Mutating a minibinder against D-ribose pyranase

The binder covers a patch of bacterial D-ribose pyranase where loops run beside helices and a strand, presenting nonpolar side chains among backbone groups and scattered charges. All structures and binding effects described here are computed rather than measured.

Target sequence: MKKSGLLNPELSALVAQAGHTQRIVLADAGLPIPPQVRCIDVSVSAGLPQLLPVLQAILGELVVETVSLAQETRDHSPGWYSELRGVLPDVPVHEISHEALKEELPQALAVIRTGETTPYANIILHCGVNF

Starting binder, 80 residues in four helices: GLESERAEAFKRLMREAGLDASDLVAFDLLEDPDGREAFRRLQREVRALEARAEDDPDYEERLRALIRRFLREVAARLRQ

Predicted structure:
């Protein structure tokens, strides 16, 4: 069903209010999230929800210009990486170390915690504003 | 696997309720006290189930029942 934007306009507005490109992170179940970072915890149980369905559900509310993910993701979880590329076929991917990804978390507007159990399955969305 | 089956069941139950995962995010962002509280209660109930249910042969059925109750609560609210 097409969303009108009235049901979920607050996500787009949150990104737009910053007035510049913002980072939204989708995190697996185990990523350490610093306490000063806003955490939107949608996890229920191990594997629930999986990360990619959450990503697919929010893509309509965001302008995603690029994404960053750990080099370790492609190396250790190539099947999951391939599925991610299918979800974001036209979005450029920047690979960084897993340590560098963790170091960027304090700069995120929000981190969405999922139940994803795939190793290194974290993604930084670099979002622009919605007009 | 069991996690894959769980994930597919959750996705189907969400869709049947007219919801998707973005609605869980929206509840937190909107600070909707009823939706947010219902979801936090689900999280607490599942954690309690996991703490005592490691050997429970009905664990998956109990988990699914908790999720269905949550989804019915929030779906009814959204229709108002």
């Amino acid at each position: 069903m097409k969303k009108s934007g009235l049901l979920n306009p607050e996500l787009s507005a949150l990104v737009a209010q910053a007035g510049h490109t913002q980072r939204i992170v989708l995190a697996d179940a185990g990523l350490p999230i610093p306490p000063q970072v806003r955490c939107i915890d949608v996890s229920v149980s191990a594997g629930l929800p999986q990360l990619l369905p959450v990503l697919q559900a929010i893509l309509g509310e965001l302008v995603v210009e690029t994404v960053s993910l750990a080099q370790e993701t492609r190396d250790h979880s190539p099947g999951w990486y391939s599925e991610l590329r299918g979800v974001l076929p036209d979005v450029p991917v920047h690979e960084i170390s897993h340590e560098a990804l963790k170091e960027e978390l304090p700069q995120a507007l929000a981190v969405i915690r999922t139940g994803e159990t795939t190793p290194y399955a974290n993604i930084i969305l670099h979002c622009g504003v919605n007009f | 696997g069991l996690e894959s089956e769980r994930a597919e069941a959750f996705k189907r139950l969400m869709r049947e309720a007219g919801l998707d995962a973005s609605d869980l995010v929206a509840f937190d962002l909107l600070e909707d006290p009823d939706g947010r509280e219902a979801f936090r209660r689900l999280q607490r109930e599942v954690r309690a189930l996991e703490a005592r249910a490691e050997d429970d042969p009905d664990y998956e059925e109990r988990l699914r029942a908790l999720i269905r109750r949550f989804l019915r609560e929030v779906a009814a609210r959204l229709r108002q």

Each round mutates the parent, meaning the best design so far. Residues belong to the binder unless marked as the target's.

Problem 1. Does Asp28Ile + Leu30Arg weaken binding?

Solution. No, it greatly strengthens predicted binding. In helix 2, Asp28 formed a salt bridge with target Arg38 and touched target Ile40, whereas Ile28 lies against target Val42 and Pro49, plausible partners for a nonpolar side chain. Loop residue 30 leaves target Glu10 and grazes target Leu6, Leu7 and Asn8. The whole binder shifts, and neither mutation can be credited alone. Both carry forward.

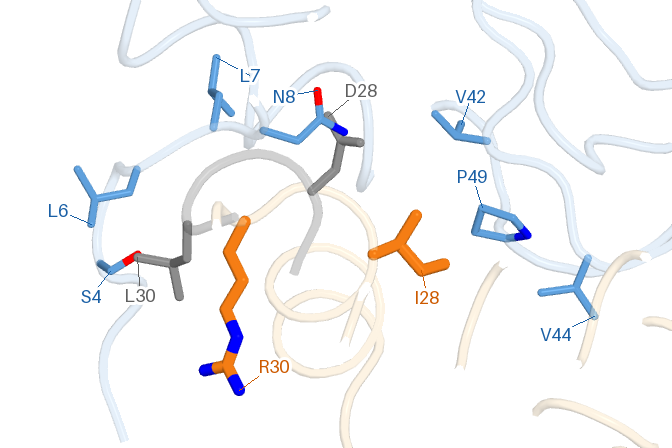
Asp28Ile + Leu30Arg near target Leu6, Asn8, Val42 and Pro49, with the old binder laid onto the new pose, old side chains gray, new ones orange and target residues blue. These views use one predicted model apiece and draw its polar contacts as dashes; some don't hold up in repeat predictions, and the text doesn't count them.

Problem 2. Is the effect of Leu42His + Gln80Leu on affinity positive, negative, or null?

Solution. Strongly negative, by prediction. Leu42 in helix 3 rested on target Val44, but the more polar histidine finds no lasting partner. Residue 80 has no stable target contact in either form, so the lost nonpolar packing is the likelier cause. The parent stays.

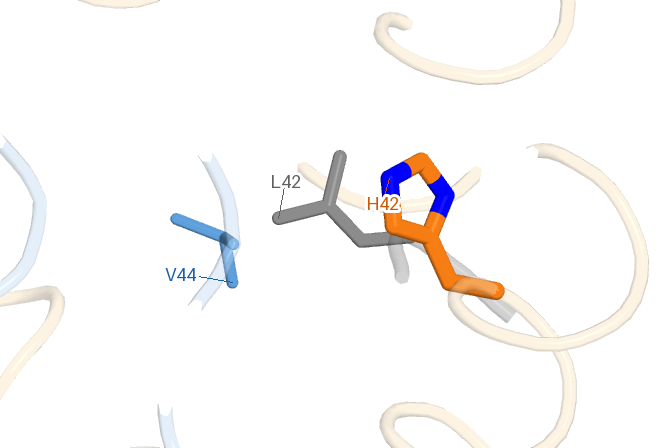
Leu42His beside target Val44.

Problem 3. Is Ala7Glu + Arg36Gln harmful or helpful?

Solution. Helpful, the prediction suggests. Ala7 in helix 1 only brushed target Gly47 and Thr117, while the longer glutamate hydrogen-bonds to that threonine. In helix 3, residue 36 moves from target Pro9 to target Asn8. Either change could contribute, and both join the parent.

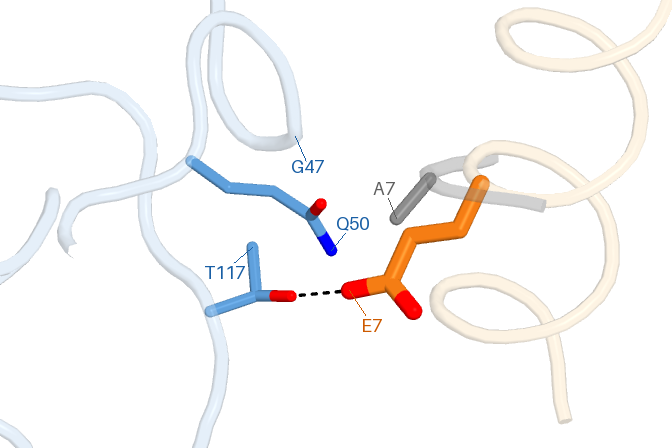
Ala7Glu near target Gly47, Gln50 and Thr117.

Problem 4. Does the binder bind the target better with Leu29Trp + Phe39Pro?

Solution. No, it is predicted to bind far worse. Leu29 nestled against target Leu7, Leu11 and Val42 and shared a backbone hydrogen bond with target Asn8, while Phe39 covered target Val42 and Ser43. The variant cannot be placed reliably. Tryptophan may be too bulky, or proline may disrupt helix 3. Neither is kept.

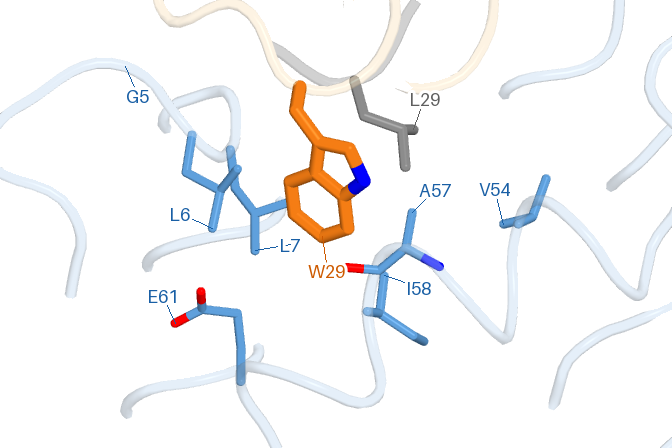
Leu29Trp, laid onto the parent's pose, near target Leu7, Val54 and Ile58.

Problem 5. Does Glu3Leu + Arg64Gln weaken binding?

Solution. No, predicted binding looks unaffected. Leu3 sits against target Thr117, which Glu3 only skimmed, and residue 64 in helix 4 stays out of contact. Arg6 gains a hydrogen bond to the backbone of target Ala46 while Ile28 loses target Pro49, perhaps an even trade. The parent is unchanged.

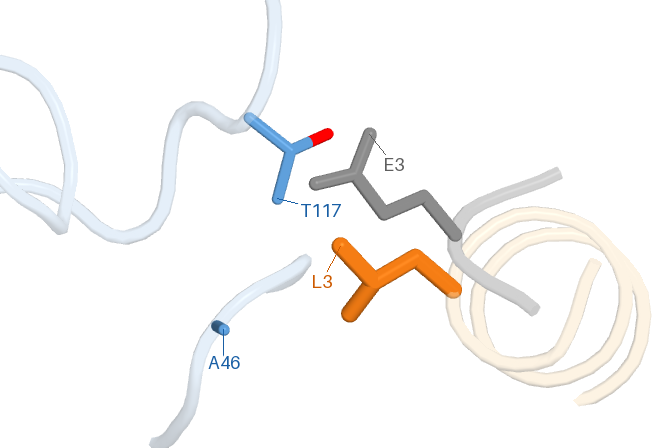
Glu3Leu near target Ala46 and Thr117.

Problem 6. Is the effect of Ile28Thr + Ile67Val on affinity positive, negative, or null?

Solution. Negative, as modelled. Thr28 keeps target Val42 but loses target Pro49, and Val67 in helix 4 keeps target Val44 but loses target Leu48. Both side chains shrink and one becomes polar, which probably leaves this nonpolar surface less well covered. The pair is dropped.

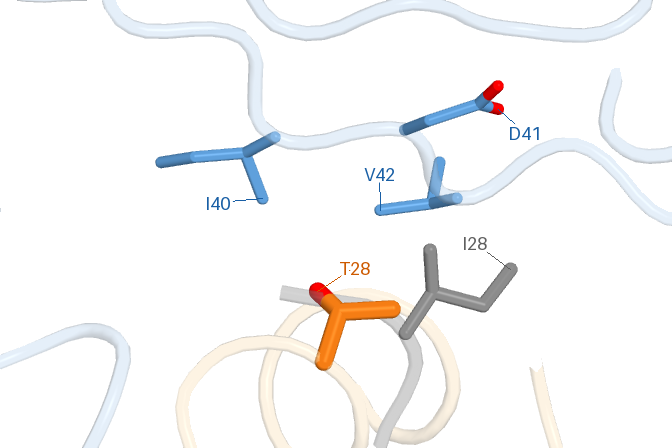
Ile28Thr near target Ile40, Asp41 and Val42, with the old binder laid onto the new pose.

Problem 7. Is Phe10Lys + Glu31Asn harmful or helpful?

Solution. Neither, judging by the prediction. Phe10 lay on target Gly47 and Leu48. Lys10 retains the leucine contact and hydrogen-bonds to target Ser45 and the backbone of target Ala46. Loop residue 31, previously in loose contact, gains a backbone bond to target Leu6. The cost of shedding water may offset these new bonds. The parent stands.

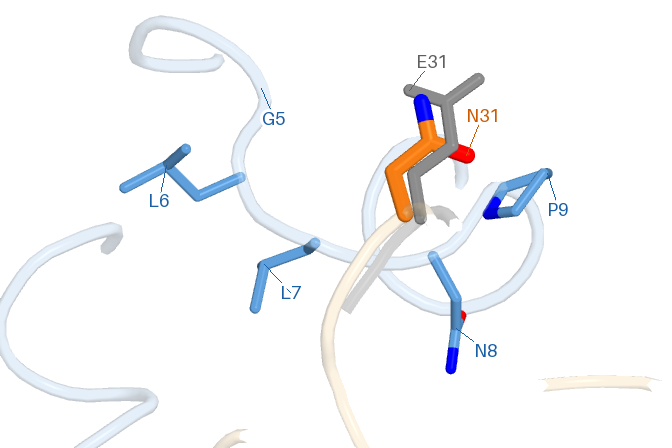
Glu31Asn beside the target stretch from Gly5 to Pro9.

Problem 8. Does the binder bind the target better with Phe10Met + Arg40Leu?

Solution. No, computed binding is worse. Met10 holds target Leu48 but not target Gly47, and Leu40 in helix 3 cannot replace arginine's hydrogen bond to the backbone of target Asp41. Ile67 also loses target Leu48. This round cannot show which loss matters, and neither mutation is kept.

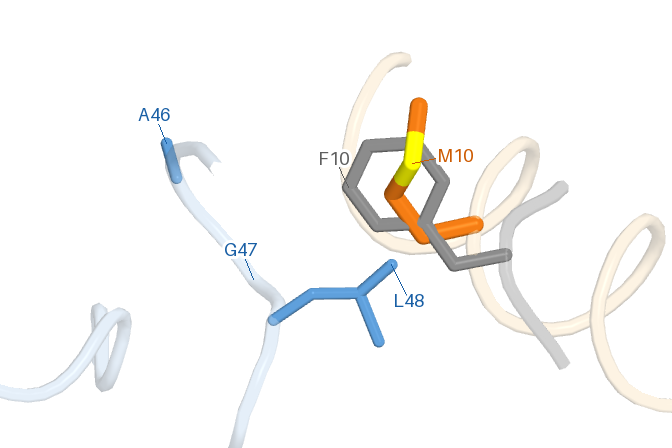
Phe10Met near target Ala46, Gly47 and Leu48.

Problem 9. Does Glu31Ala + Arg40His weaken binding?

Solution. No, modelled binding is about the same, so the parent remains. Glu31 only skirted the target from Leu6 to Pro9, and Ala31 just grazes target Leu6. His40 gives up the bond to target Asp41, suggesting that losing this bond does not by itself explain round 8.

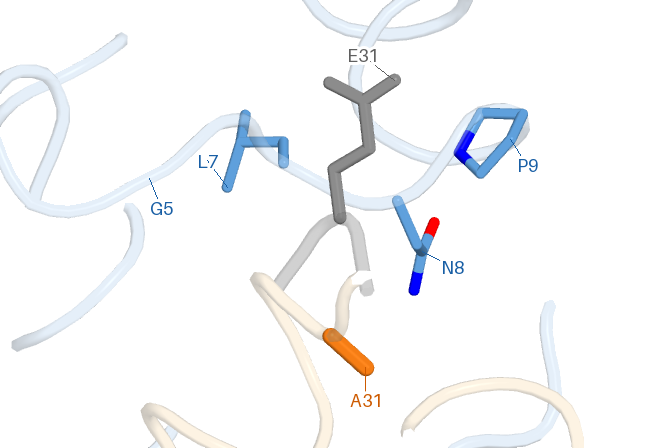
Glu31Ala near target Gly5, Leu7, Asn8 and Pro9.

Problem 10. Is the effect of Arg6Ile + Gln43Asn on affinity positive, negative, or null?

Solution. Strongly negative in the prediction, which yields no dependable binding position. Arg6 scarcely reached target Ala46, whereas Gln43 in helix 3 hydrogen-bonded to the backbone of target Asp41 and Ser43. Asparagine, one carbon shorter, may fail to span that gap, though Ile6 could also contribute. Both are discarded.

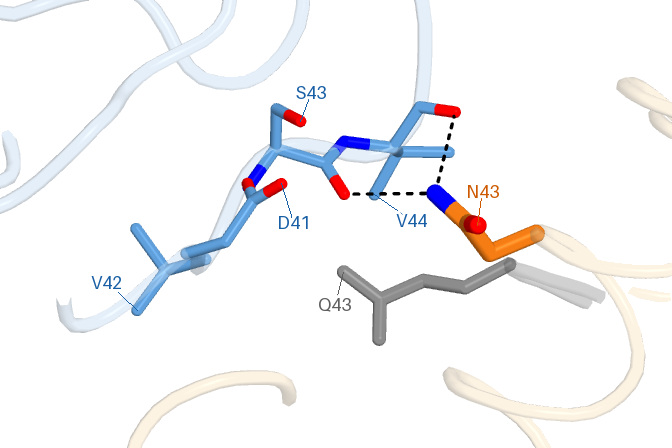
Gln43Asn beside the target stretch from Asp41 to Val44.

Problem 11. Is Arg30Phe + Glu31Gly harmful or helpful?

Solution. Neither, as computed. Phe30 exchanges arginine's faint contacts around target Leu7 for packing against target Ala57 and Glu61. Gly31 has no lasting contact and Leu29 loses target Leu7, possibly cancelling the gain. The parent is retained.

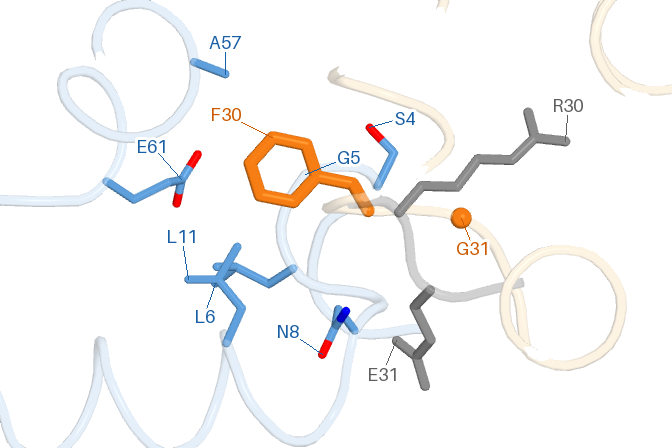
Arg30Phe + Glu31Gly near target Leu6, Asn8, Ala57 and Glu61.

Problem 12. Does the binder bind the target better with Arg30Thr + Val46Trp?

Solution. No, far worse binding is expected. Residue 30 remains in weak contact. In helix 3, Trp46 keeps valine's contact with target Val44 and adds packing and a hydrogen bond at target Ser45. However, Glu7, Phe10 and Leu29 lose target Thr117, Gly47 and Val42 respectively, so the large ring may pry the interface apart. The parent stays.

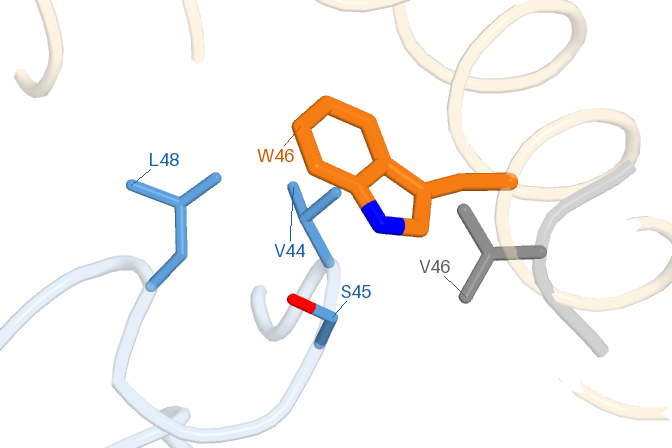
Val46Trp near target Val44, Ser45 and Leu48.

Problem 13. Does Glu31Ser + Leu42Val + Glu54Ala + Ile67Val weaken binding?

Solution. No, it strengthens predicted binding. The mutated residues' own contacts explain little: Ser31 brushes target Ser4, Val42 still meets target Val44, loop residue 54 stays off the target, and Val67 loosens its hold on target Val44 and Leu48. The benefit may come through Arg30, which now lies against target Leu6 and Leu7 and forms a salt bridge with target Glu61. All four carry forward, with no way to divide the credit.

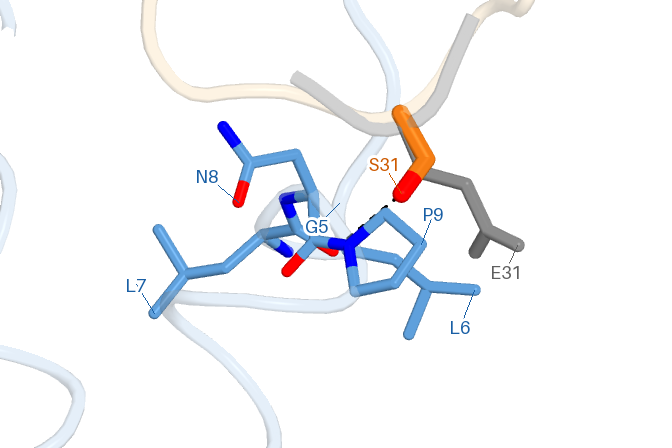
Glu31Ser beside the target stretch from Gly5 to Pro9.

Problem 14. Is the effect of Ala26Lys + Ile28Tyr on affinity positive, negative, or null?

Solution. Sharply negative, as modelled. Lys26 loses alanine's contact with target Lys3, perhaps through charge repulsion. Tyr28 keeps target Val42 but leaves target Pro49 for target Asn8 and Leu11. Its bulk may displace its neighbors, since Leu29 loses target Val42 and Arg30 loses its salt bridge. Neither mutation is kept.

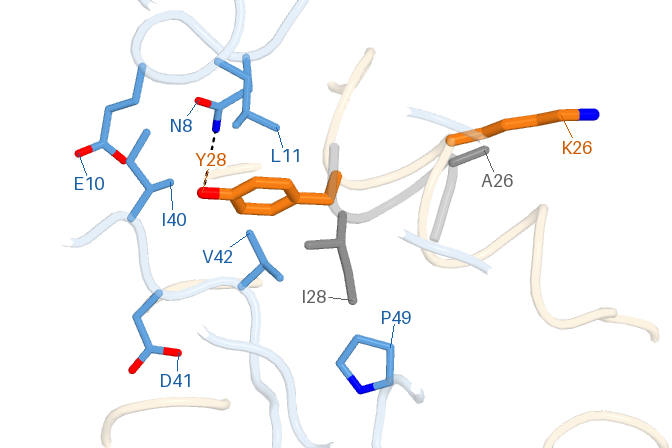
Ala26Lys + Ile28Tyr near target Asn8, Leu11, Val42 and Pro49.

Problem 15. Is Val25Lys + Phe39Leu harmful or helpful?

Solution. Very harmful, the prediction indicates. Val25 touched target Pro53 and Val54, but Lys25 retains only the proline. Leu39 hardly reaches target Val42, Ser43 and Val44, which phenylalanine covered, and Leu29 loses target Leu11 and Val42. Added charge and a smaller side chain may both erode the nonpolar core of the interface. The parent stands.

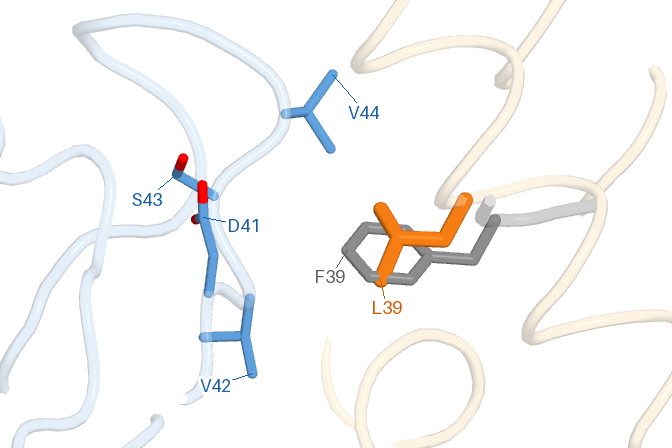
Phe39Leu beside the target stretch from Asp41 to Val44.

Problem 16. Does the binder bind the target better with Val25Ala + Ala26Pro + Arg30Leu + Leu78Ala?

Solution. No, predicted binding is far worse. Ala25 loses target Pro53 and Val54, Pro26 loses target Lys3, and Ala78 in helix 4 loses target Met1. Leu30 cannot form the salt bridge to target Glu61 and merely grazes target Asn8. Proline may also distort helix 2. No single cause can be isolated, and all four are dropped.

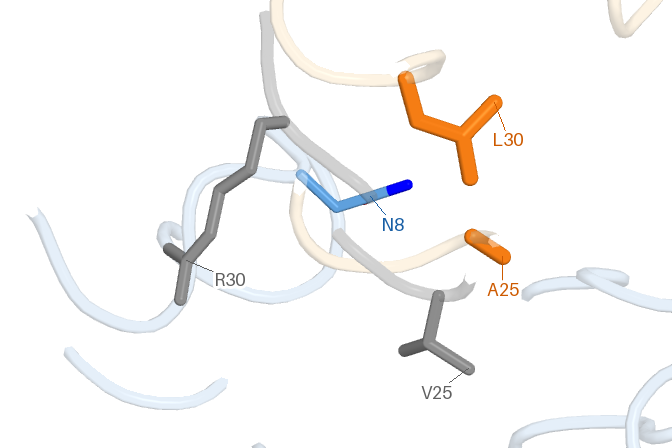
Val25Ala + Arg30Leu shown with target Asn8, the old binder laid onto the new pose.

The best design comes from round 13 and is predicted to bind far better than the start. It carries Ala7Glu + Asp28Ile + Leu30Arg + Glu31Ser + Arg36Gln + Leu42Val + Glu54Ala + Ile67Val.

Final sequence: GLESEREEAFKRLMREAGLDASDLVAFILRSDPDGQEAFRRVQREVRALEARAADDPDYEERLRALVRRFLREVAARLRQ

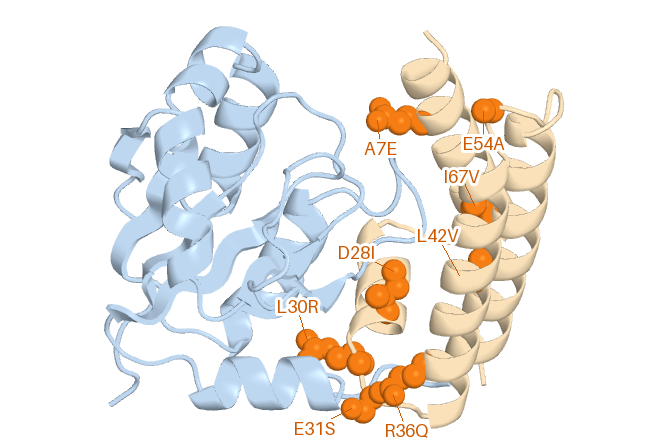
The whole final complex, with the target pale blue, the binder pale orange and side chains that differ from the start as orange spheres.

Against this target, the predictions favor a closely fitted nonpolar center. Helix 2 supplies medium-sized aliphatic side chains: Val25 for target Pro53 and Val54, Ile28 for target Val42 and Pro49, and Leu29 for target Leu11 and Val42. Helix 3 covers target Val44 with aromatic Phe39, leucine or valine at 42, and compact Val46.

Around this center, they favor polar side chains with enough reach: Gln43 to the backbone of target Asp41 and Ser43, Glu7 to target Thr117, and Arg30 to target Glu61. Arg47 also pairs with target Asp41, though no round tests it. Positions 3 and 31 appear tolerant.

Because mutations came in groups, the cautions are inferences. The predictions argue against large rings at 28, 29 or 46, polar residues at 25, 28 or 42, shorter side chains at 39 or 43, and proline in the contacting helices. They favor preserving the central packing over adding hydrogen bonds at its expense.